# Side-chain swaps in a minibinder against a Sphingomonas DUF11 domain-containing protein

Target sequence: MRAAWWIAATLLAATAAGAADLTITKSSTLVSDDLSLLNPRALPGAVVDYAITVRNPNPITTVVGTEVIADTIPPNVSLRVTDYGLPGSGPVEFADGNLLGLGLLGTGLSMRWTALNSTTDGIEFSNGTGWTYVPVPDAAGYDPRVRAIRVTLTGAHTTGTSYRLRFRTRIN

Starting binder, 73 residues: QIRVIELNSPPYLSEKDKDGKTYAHDLETGKVYVFDDATYDAQTGKFVDADGNPVEPKEILTIEEFIAIIKAQ

Backbone model:
Amino acid sequence: MRAAWWIAATLLAATAAGAADLTITKSSTLVSDDLSLLNPRALPGAVVDYAITVRNPNPITTVVGTEVIADTIPPNVSLRVTDYGLPGSGPVEFADGNLLGLGLLGTGLSMRWTALNSTTDGIEFSNGTGWTYVPVPDAAGYDPRVRAIRVTLTGAHTTGTSYRLRFRTRIN
Amino acid sequence: QIRVIELNSPPYLSEKDKDGKTYAHDLETGKVYVFDDATYDAQTGKFVDADGNPVEPKEILTIEEFIAIIKAQ
């Protein structure tokens, strides 16, 4: 009984050290549709961008390290698995800093991208089971079999700073 | 320590028409829910009116019915 209590107390102390909260928002932007309307509509074939903003509101005395963001993709939506922005940047944009990717007041976090089949970068894909799925882009760069993404941001997240992740989808 | 955040993303994509109607696209089924003026509340998982009260859809459309409405505008 004493040894079990001692082990439980040590474990609780270790887990309590990592209990900081983050401020997270997710939003969508309807980018285009196939009818070329001035105000795009959520029709099949419409392109929708998602943005996830993460802020560390904790006091400077609370250390926030590596962050992992897992997000689900609805079955009637296809993820674009080619580059979101610049060539070679990958399907998920990482915009560091409070000024929406201008780099001012950076977080201290980094996102690594190498390839769709990389097991060592910070972007992983699920087809409904596990995180080992390797996307296969269609002619337009989309893969309807992706059900979730998982993004690893390594480093230390500086107090009061934010980053934004963006990725592109198409309504099936 | 590593912090894992699992987002509870809504299955809906909402848009407003020029007439003030809200169309909520169910991205799991392809059905379109029509409201007079509603916003999705992710905390409760419900659509709410301007006062924050839960509302029910006025209509439920197929995607084909929605396309026909948009093309008629």
């Amino acid at each position: 009984m004493r040894a079990a209590w001692w082990i439980a107390a040590t474990l609780l102390a270790a887990t309590a050290a990592g209990a900081a909260d983050l401020t997270i928002t997710k939003s969508s932007t309807l980018v285009s549709d196939d009818l070329s309307l001035l105000n795009p509509r959520a029709l099949p074939g419409a392109v929708v961008d998602y943005a996830i903003t993460v802020r560390n509101p904790n006091p400077i005395t609370t250390v926030v390290g590596t962050e992992v963001i897992a997000d689900t993709i609805p079955p009637n939506v296809s993820l674009r698995v080619t580059d979101y922005g610049l060539p070679g940047s990958g399907p998920v944009e990482f915009a560091d800093g409070n000024l929406l990717g201008l780099g001012l007041l950076g977080t201290g976090l980094s996102m690594r991208w190498t390839a769709l089949n990389s097991t060592t970068d910070g972007i992983e894909f699920s087809n409904g089971t596990g995180w080992t799925y390797v996307p296969v882009p269609d002619a337009a760069g989309y893969d309807p079999r992706v059900r979730a993404i998982r993004v690893t941001l390594t480093g230390a997240h500086t107090t009061g700073t934010s980053y934004r992740l963006r990725f592109r989808t198409r309504i099936n | 320590q590593i912090r894992v955040i699992e987002l509870n993303s809504p299955p809906y994509l909402s848009e407003k028409d020029k007439d003030g109607k809200t169309y909520a696209h169910d991205l799991e089924t392809g059905k379109v829910y029509v409201f007079d003026d509603a916003t999705y509340d992710a905390q409760t998982g419900k659509f709410v009116d301007a006062d924050g009260n839960p509302v029910e859809p006025k209509e439920i459309l197929t995607i084909e019915e929605f396309i026909a409405i948009i093309k008629a505008q």

The site had two main parts. The binder's first strand paired with the backbone of target Thr66, Val68 and Ala70, while its sheet and helix covered the target loop from Arg41 to Pro44. Binder Leu27 and Glu28 also reached the target's Asn76 region.

All structures and outcomes here were computed, not measured. Below, target residues are labelled as such; all others are the binder's.

## Arg3 to Val

Swapping arginine 3 to valine left predicted affinity about level, so the starting design remained the running best. Valine lost the packing on target Ala20 but kept the backbone hydrogen bonds to target Thr66 and Val68, which apparently did not need a long side chain.

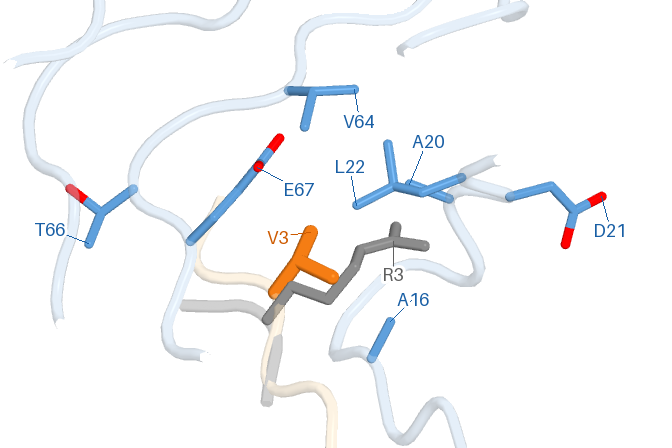
Arginine 3 (gray) to valine (orange), with target residues including Ala20 and Thr66 in blue. Only one of the repeated predictions is pictured each time, with dashes for its possible hydrogen bonds; the discussion ignores those that don't recur across predictions.

## Glu15 to Tyr, His25 to Glu, Ile67 to Leu

Changing glutamate 15 to tyrosine, histidine 25 to glutamate and isoleucine 67 to leucine made binding far less likely, by the model. The original residues had held target Arg41, Ala42 and Pro44. The candidate could not be placed reliably, so no single swap could be blamed.

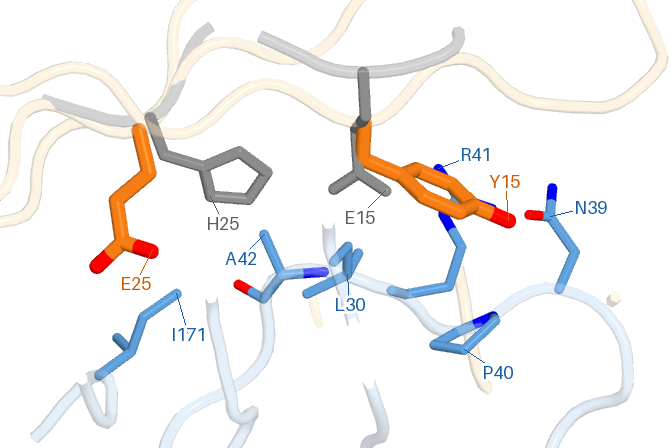
Glutamate 15 to tyrosine and histidine 25 to glutamate, overlaid on the earlier pose near target Arg41 and Ala42.

## Ile70 to Leu

Predicted affinity decreased on changing isoleucine 70 to leucine. This helix position kept target Arg41 and added target Leu43, but the binder shifted and Gln73 lost its hydrogen bond to that arginine. Leucine's different branching may have unsettled the fit.

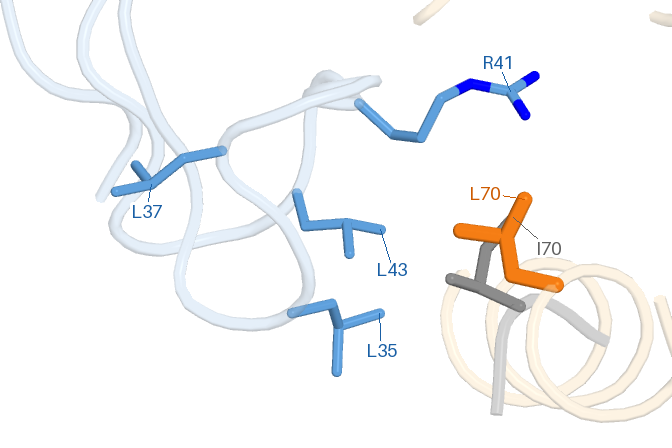
Isoleucine 70 to leucine, near target Arg41 and Leu43.

## Arg3 to Ile, Leu13 to Ala, Gly30 to Thr

A candidate combining arginine 3 to isoleucine, leucine 13 to alanine and glycine 30 to threonine scored far below the start. No dependable binding geometry emerged. Shortening Leu13, which had rested on target Val48, was one possible cause.

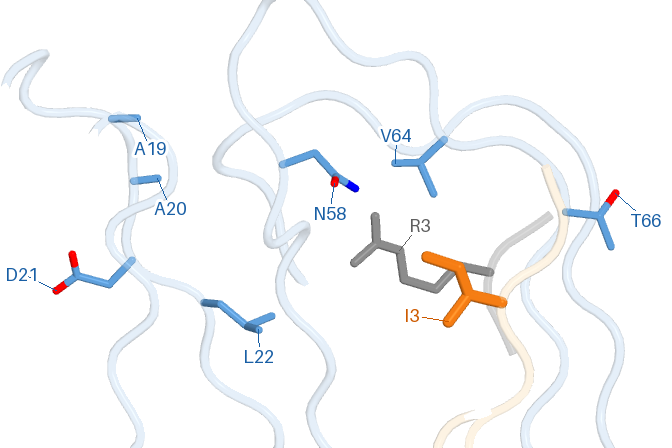
Arginine 3 to isoleucine, near target Ala20, Leu22 and Thr66.

## Glu15 to Tyr, Gly30 to Tyr, Ile60 to Thr

Together, glutamate 15 to tyrosine, glycine 30 to tyrosine and isoleucine 60 to threonine increased predicted affinity, and this became the running best. Where glycine had only grazed target Asn76, Tyr30 lay against target Pro44 and Asn76 and hydrogen-bonded to the backbone of target Asn172. Tyr15 traded the salt bridge with target Arg41 for packing on target Ala4, Trp5 and Trp6. Position 60 made no consistent contact before or after. Credit could not be divided from this candidate alone.

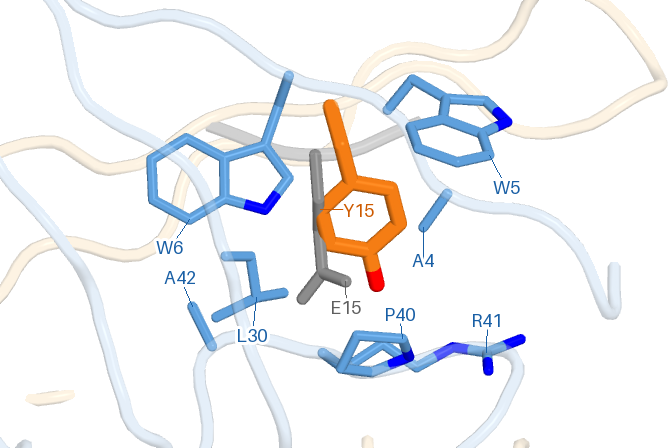
Glutamate 15 to tyrosine, near target Trp5, Trp6 and Arg41.

## Asn8 to His, Ala42 to Trp, Gln73 to Lys

The binder loop swaps asparagine 8 to histidine, alanine 42 to tryptophan and glutamine 73 to lysine scored below the running best. Position 8 lost its backbone hydrogen bond to target Lys26, the tryptophan only skimmed the target, and the lysine found no stable partner.

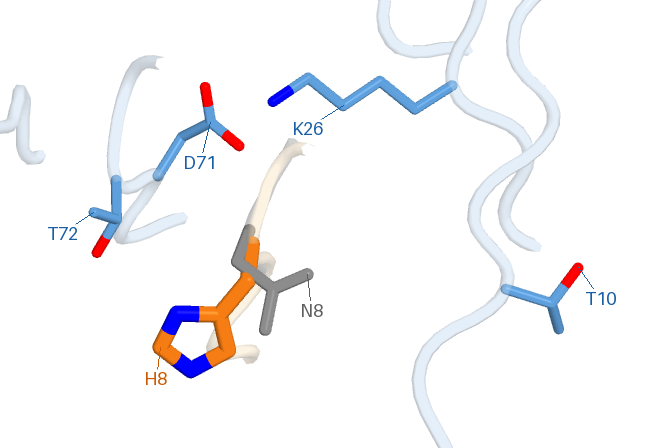
Asparagine 8 to histidine, near target Lys26, Asp71 and Thr72.

## Tyr15 to Gln

Swapping tyrosine 15 to glutamine increased predicted affinity greatly, giving a new running best. Glutamine left the target's N-terminal tryptophans, packed against target Leu30 and Arg41, and hydrogen-bonded to target Asn39 and the backbone of target Pro40. Asp17 also gained a salt bridge to target Arg41. A slim amide, able to donate and accept hydrogen bonds, probably suited this loop better than a bulky ring.

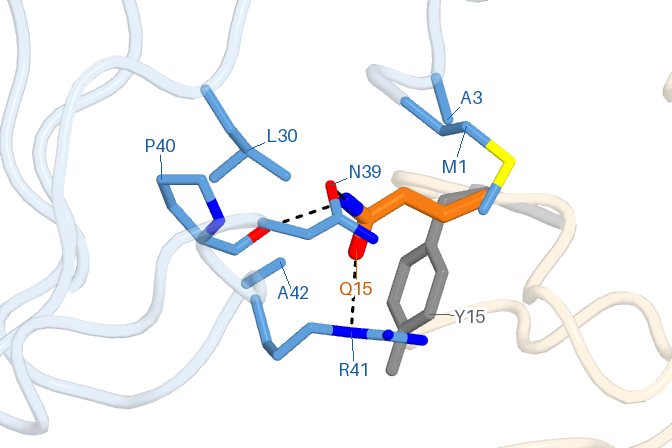
Tyrosine 15 to glutamine, near target Leu30, Asn39, Pro40 and Arg41.

## Asn8 to His, Leu13 to Ile, His25 to Leu

With asparagine 8 to histidine, leucine 13 to isoleucine and histidine 25 to leucine, the candidate scored about even and was not kept. Leu25 lost histidine's hydrogen bond to target Ala42 but reached target Ile171, Ile13 picked up target Leu30, and His8 stayed peripheral. New packing may have offset the lost polar contacts.

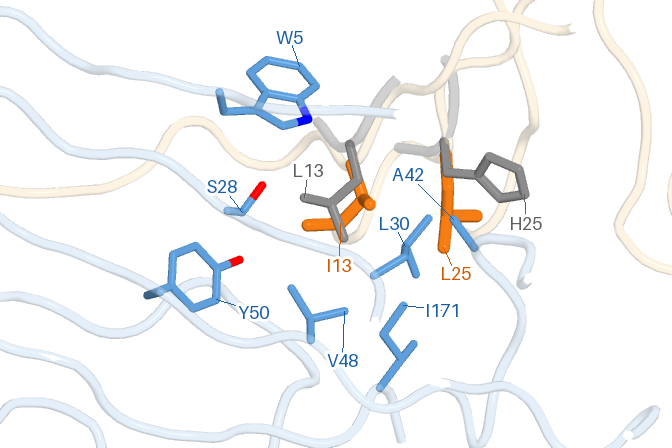
Leucine 13 to isoleucine and histidine 25 to leucine, near target Leu30, Ala42 and Ile171.

## Arg3 to Glu, Val4 to His, Leu13 to Pro

Arginine 3 to glutamate, valine 4 to histidine and leucine 13 to proline sharply decreased predicted affinity. Glu3 kept the strand pairing but lost target Leu22 and Val64, while His4 leaned on target Val68. Pro13 lost target Trp5 and Val48. Either loss of packing could have contributed.

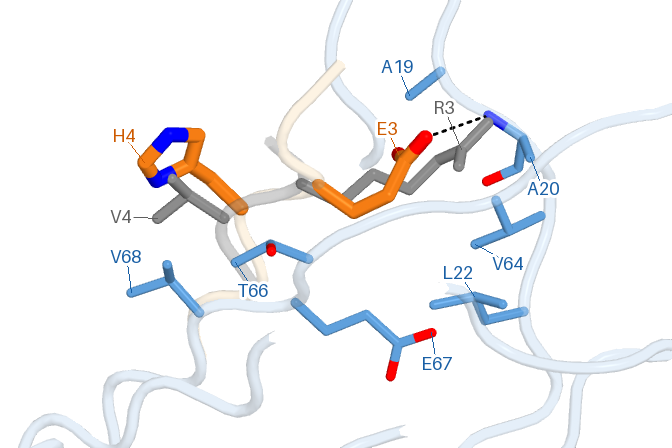
Arginine 3 to glutamate and valine 4 to histidine, near target Leu22, Val64 and Val68.

## Leu13 to Ile

Alone, leucine 13 to isoleucine made little difference to predicted affinity, and leucine stayed. Isoleucine still covered target Ala42 and Val48 but missed target Trp5, suggesting that the tryptophan contact was dispensable.

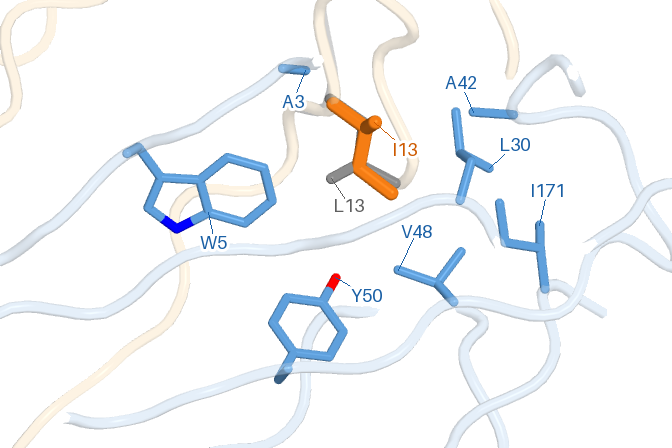
Leucine 13 to isoleucine, near target Trp5, Ala42 and Val48.

## Leu27 to Ala

Changing leucine 27 to alanine left the candidate far less likely to bind, by the model. The backbone hydrogen bond to target Asn76 survived, but packing on target Ile171 vanished, and Pro11 slipped off target Pro75. Leucine's hydrophobic bulk seemed to anchor this binder loop.

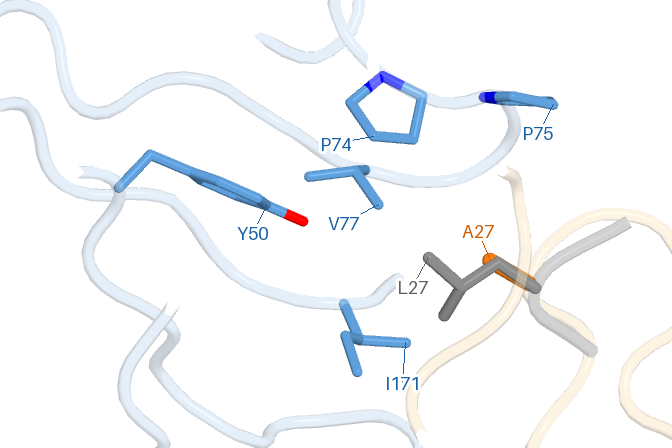
Leucine 27 to alanine, near target Pro75, Val77 and Ile171.

## Pro11 to Phe

The swap of proline 11 to phenylalanine scored far below the running best. The ring kept target Pro75 and added target Thr72 and Pro74, but the binder moved, parting Leu7 from target Ile24 and Gln15 from target Asn39. A compact, rigid proline probably let this loop sit without disturbing its neighbours.

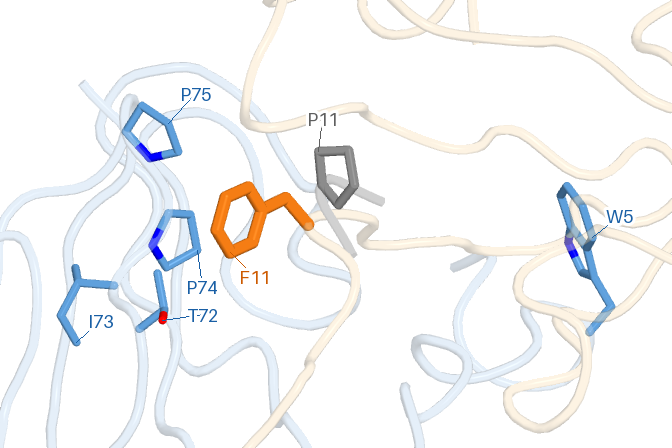
Proline 11 to phenylalanine, near target Thr72, Pro74 and Pro75.

## Leu13 to Pro

By itself, leucine 13 to proline caused a large decrease in predicted affinity. Of target Trp5, Ala42 and Val48, only the alanine remained in contact. Proline also lacks a backbone NH and may have distorted the binder's second strand. This swap could account for the earlier drop with Pro13.

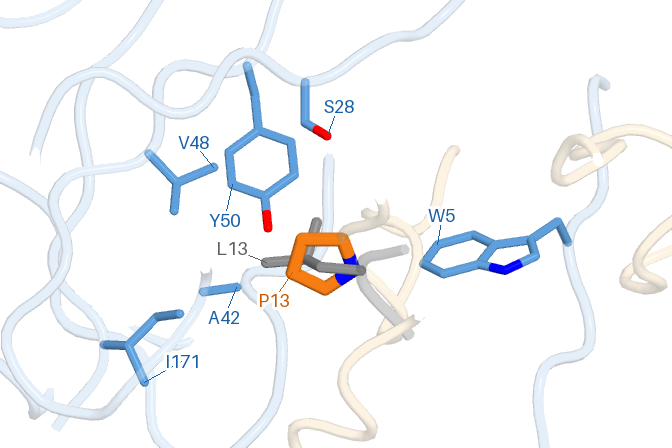
Leucine 13 to proline, near target Trp5, Ala42 and Val48.

## Leu13 to Met, Gln15 to Tyr, Phe66 to Leu

Combining leucine 13 to methionine, glutamine 15 to tyrosine and phenylalanine 66 to leucine made binding less likely, by the model. Met13 still covered target Ala42 and Val48, but Tyr15 lacked glutamine's hydrogen bonds, and both Leu66 and Asp17 lost target Arg41. The earlier single swap at position 15 made tyrosine a likely contributor.

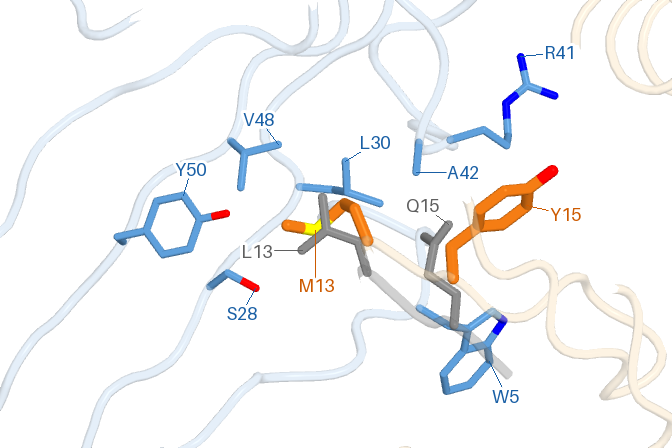
Leucine 13 to methionine and glutamine 15 to tyrosine, near target Arg41, Ala42 and Val48.

## Asn8 to Ser

Asparagine 8 to serine scored level with the running best and was not adopted. Both side chains merely brushed target Lys26, Asp71 and Thr72, so there seemed little to gain or lose.

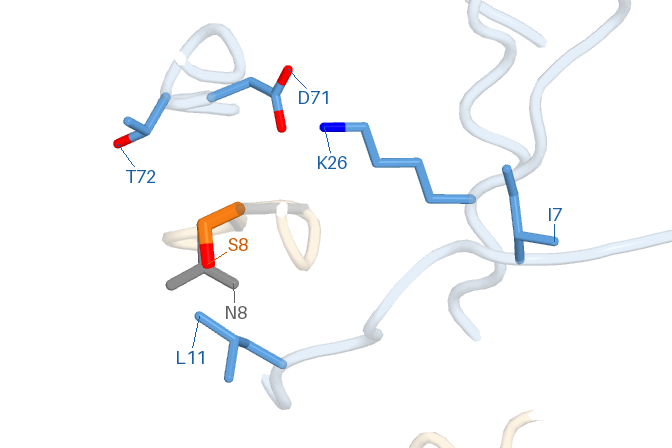
Asparagine 8 to serine, near target Lys26, Asp71 and Thr72.

## Tyr30 to Gly

Returning tyrosine 30 to glycine decreased predicted affinity. The packing on target Pro44 and Asn76 went, as did the hydrogen bond to target Asn172, and the binder shifted. This reversal isolated Tyr30's contribution, which probably came from bridging separate target loops.

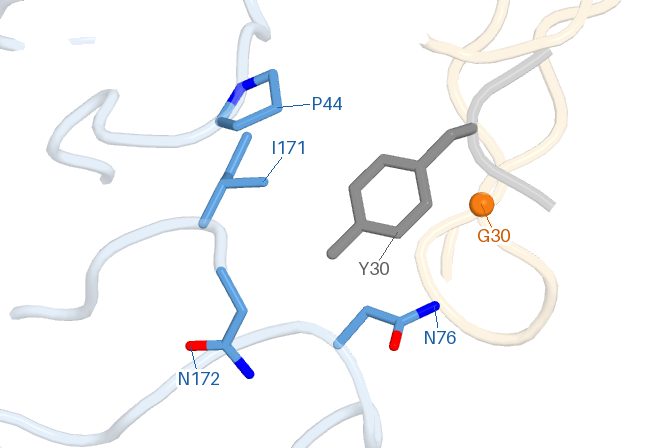
Tyrosine 30 to glycine, near target Pro44, Asn76 and Asn172.

## Glu6 to Val

After swapping glutamate 6 to valine, predicted affinity held steady, and glutamate was retained. Although it sat in the pairing strand, this position made only glancing contact with target Ala70 in either form.

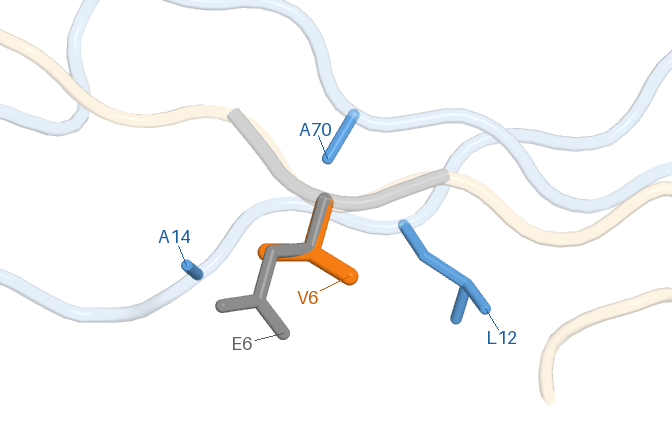
Glutamate 6 to valine, near target Leu12, Ala14 and Ala70.

## Leu13 to Phe, Gln15 to Glu, His25 to Phe

Leucine 13 to phenylalanine, glutamine 15 to glutamate and histidine 25 to phenylalanine roughly tied with the running best, which stayed. Phe13 kept target Ala42 and Val48 and added target Ile171, while Phe25 moved from target Ala42 onto target Leu43 and Pro44. Glu15 took over the salt bridge to target Arg41 from Asp17. These gains may have balanced the lost hydrogen bonds.

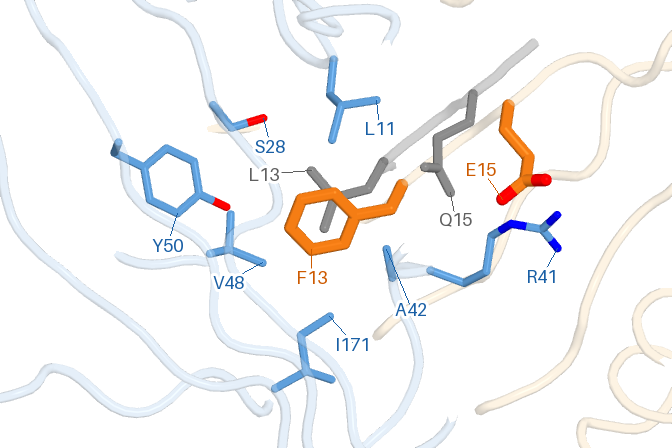
Leucine 13 to phenylalanine and glutamine 15 to glutamate, near target Arg41, Val48 and Ile171.

## The overall best and what the predictions favored

The best design carried glutamate 15 to glutamine, glycine 30 to tyrosine and isoleucine 60 to threonine, the last never tested alone. It scored far above the start, with a confidently modelled interface.

Final sequence: QIRVIELNSPPYLSQKDKDGKTYAHDLETYKVYVFDDATYDAQTGKFVDADGNPVEPKETLTIEEFIAIIKAQ

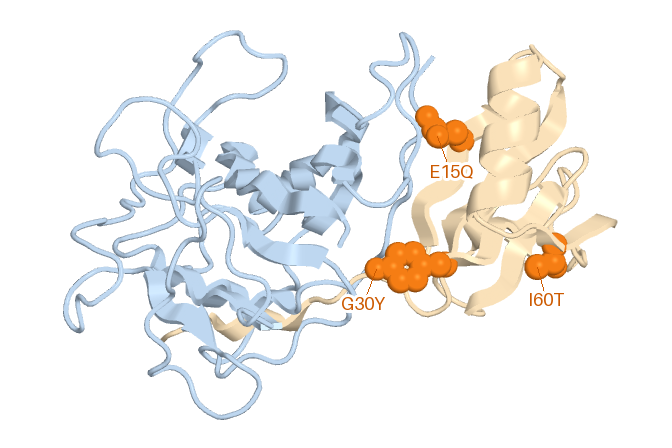
The final complex, with the target pale blue, the binder pale orange and changed side chains as orange spheres.

The predictions favored a binder strand paired along target Thr66 to Thr72, with Ile5 and Leu7 on hydrophobic target residues such as Ile24. At position 15, facing the target's Asn39 to Arg41 loop, they strongly preferred glutamine to tyrosine. They also favored leucine at 27 against target Ile171, tyrosine at 30 between target Pro44 and Asn76, and proline at 11 beside target Pro75. Position 13 suited a sizeable hydrophobic side chain over target Ala42 and Val48, such as leucine or isoleucine.

Positions 3, 6 and 8 tolerated the single swaps tried. By the model, the changes to avoid were proline at 13, phenylalanine at 11, leucine at 70, and stripping back the side chains at 27 or 30.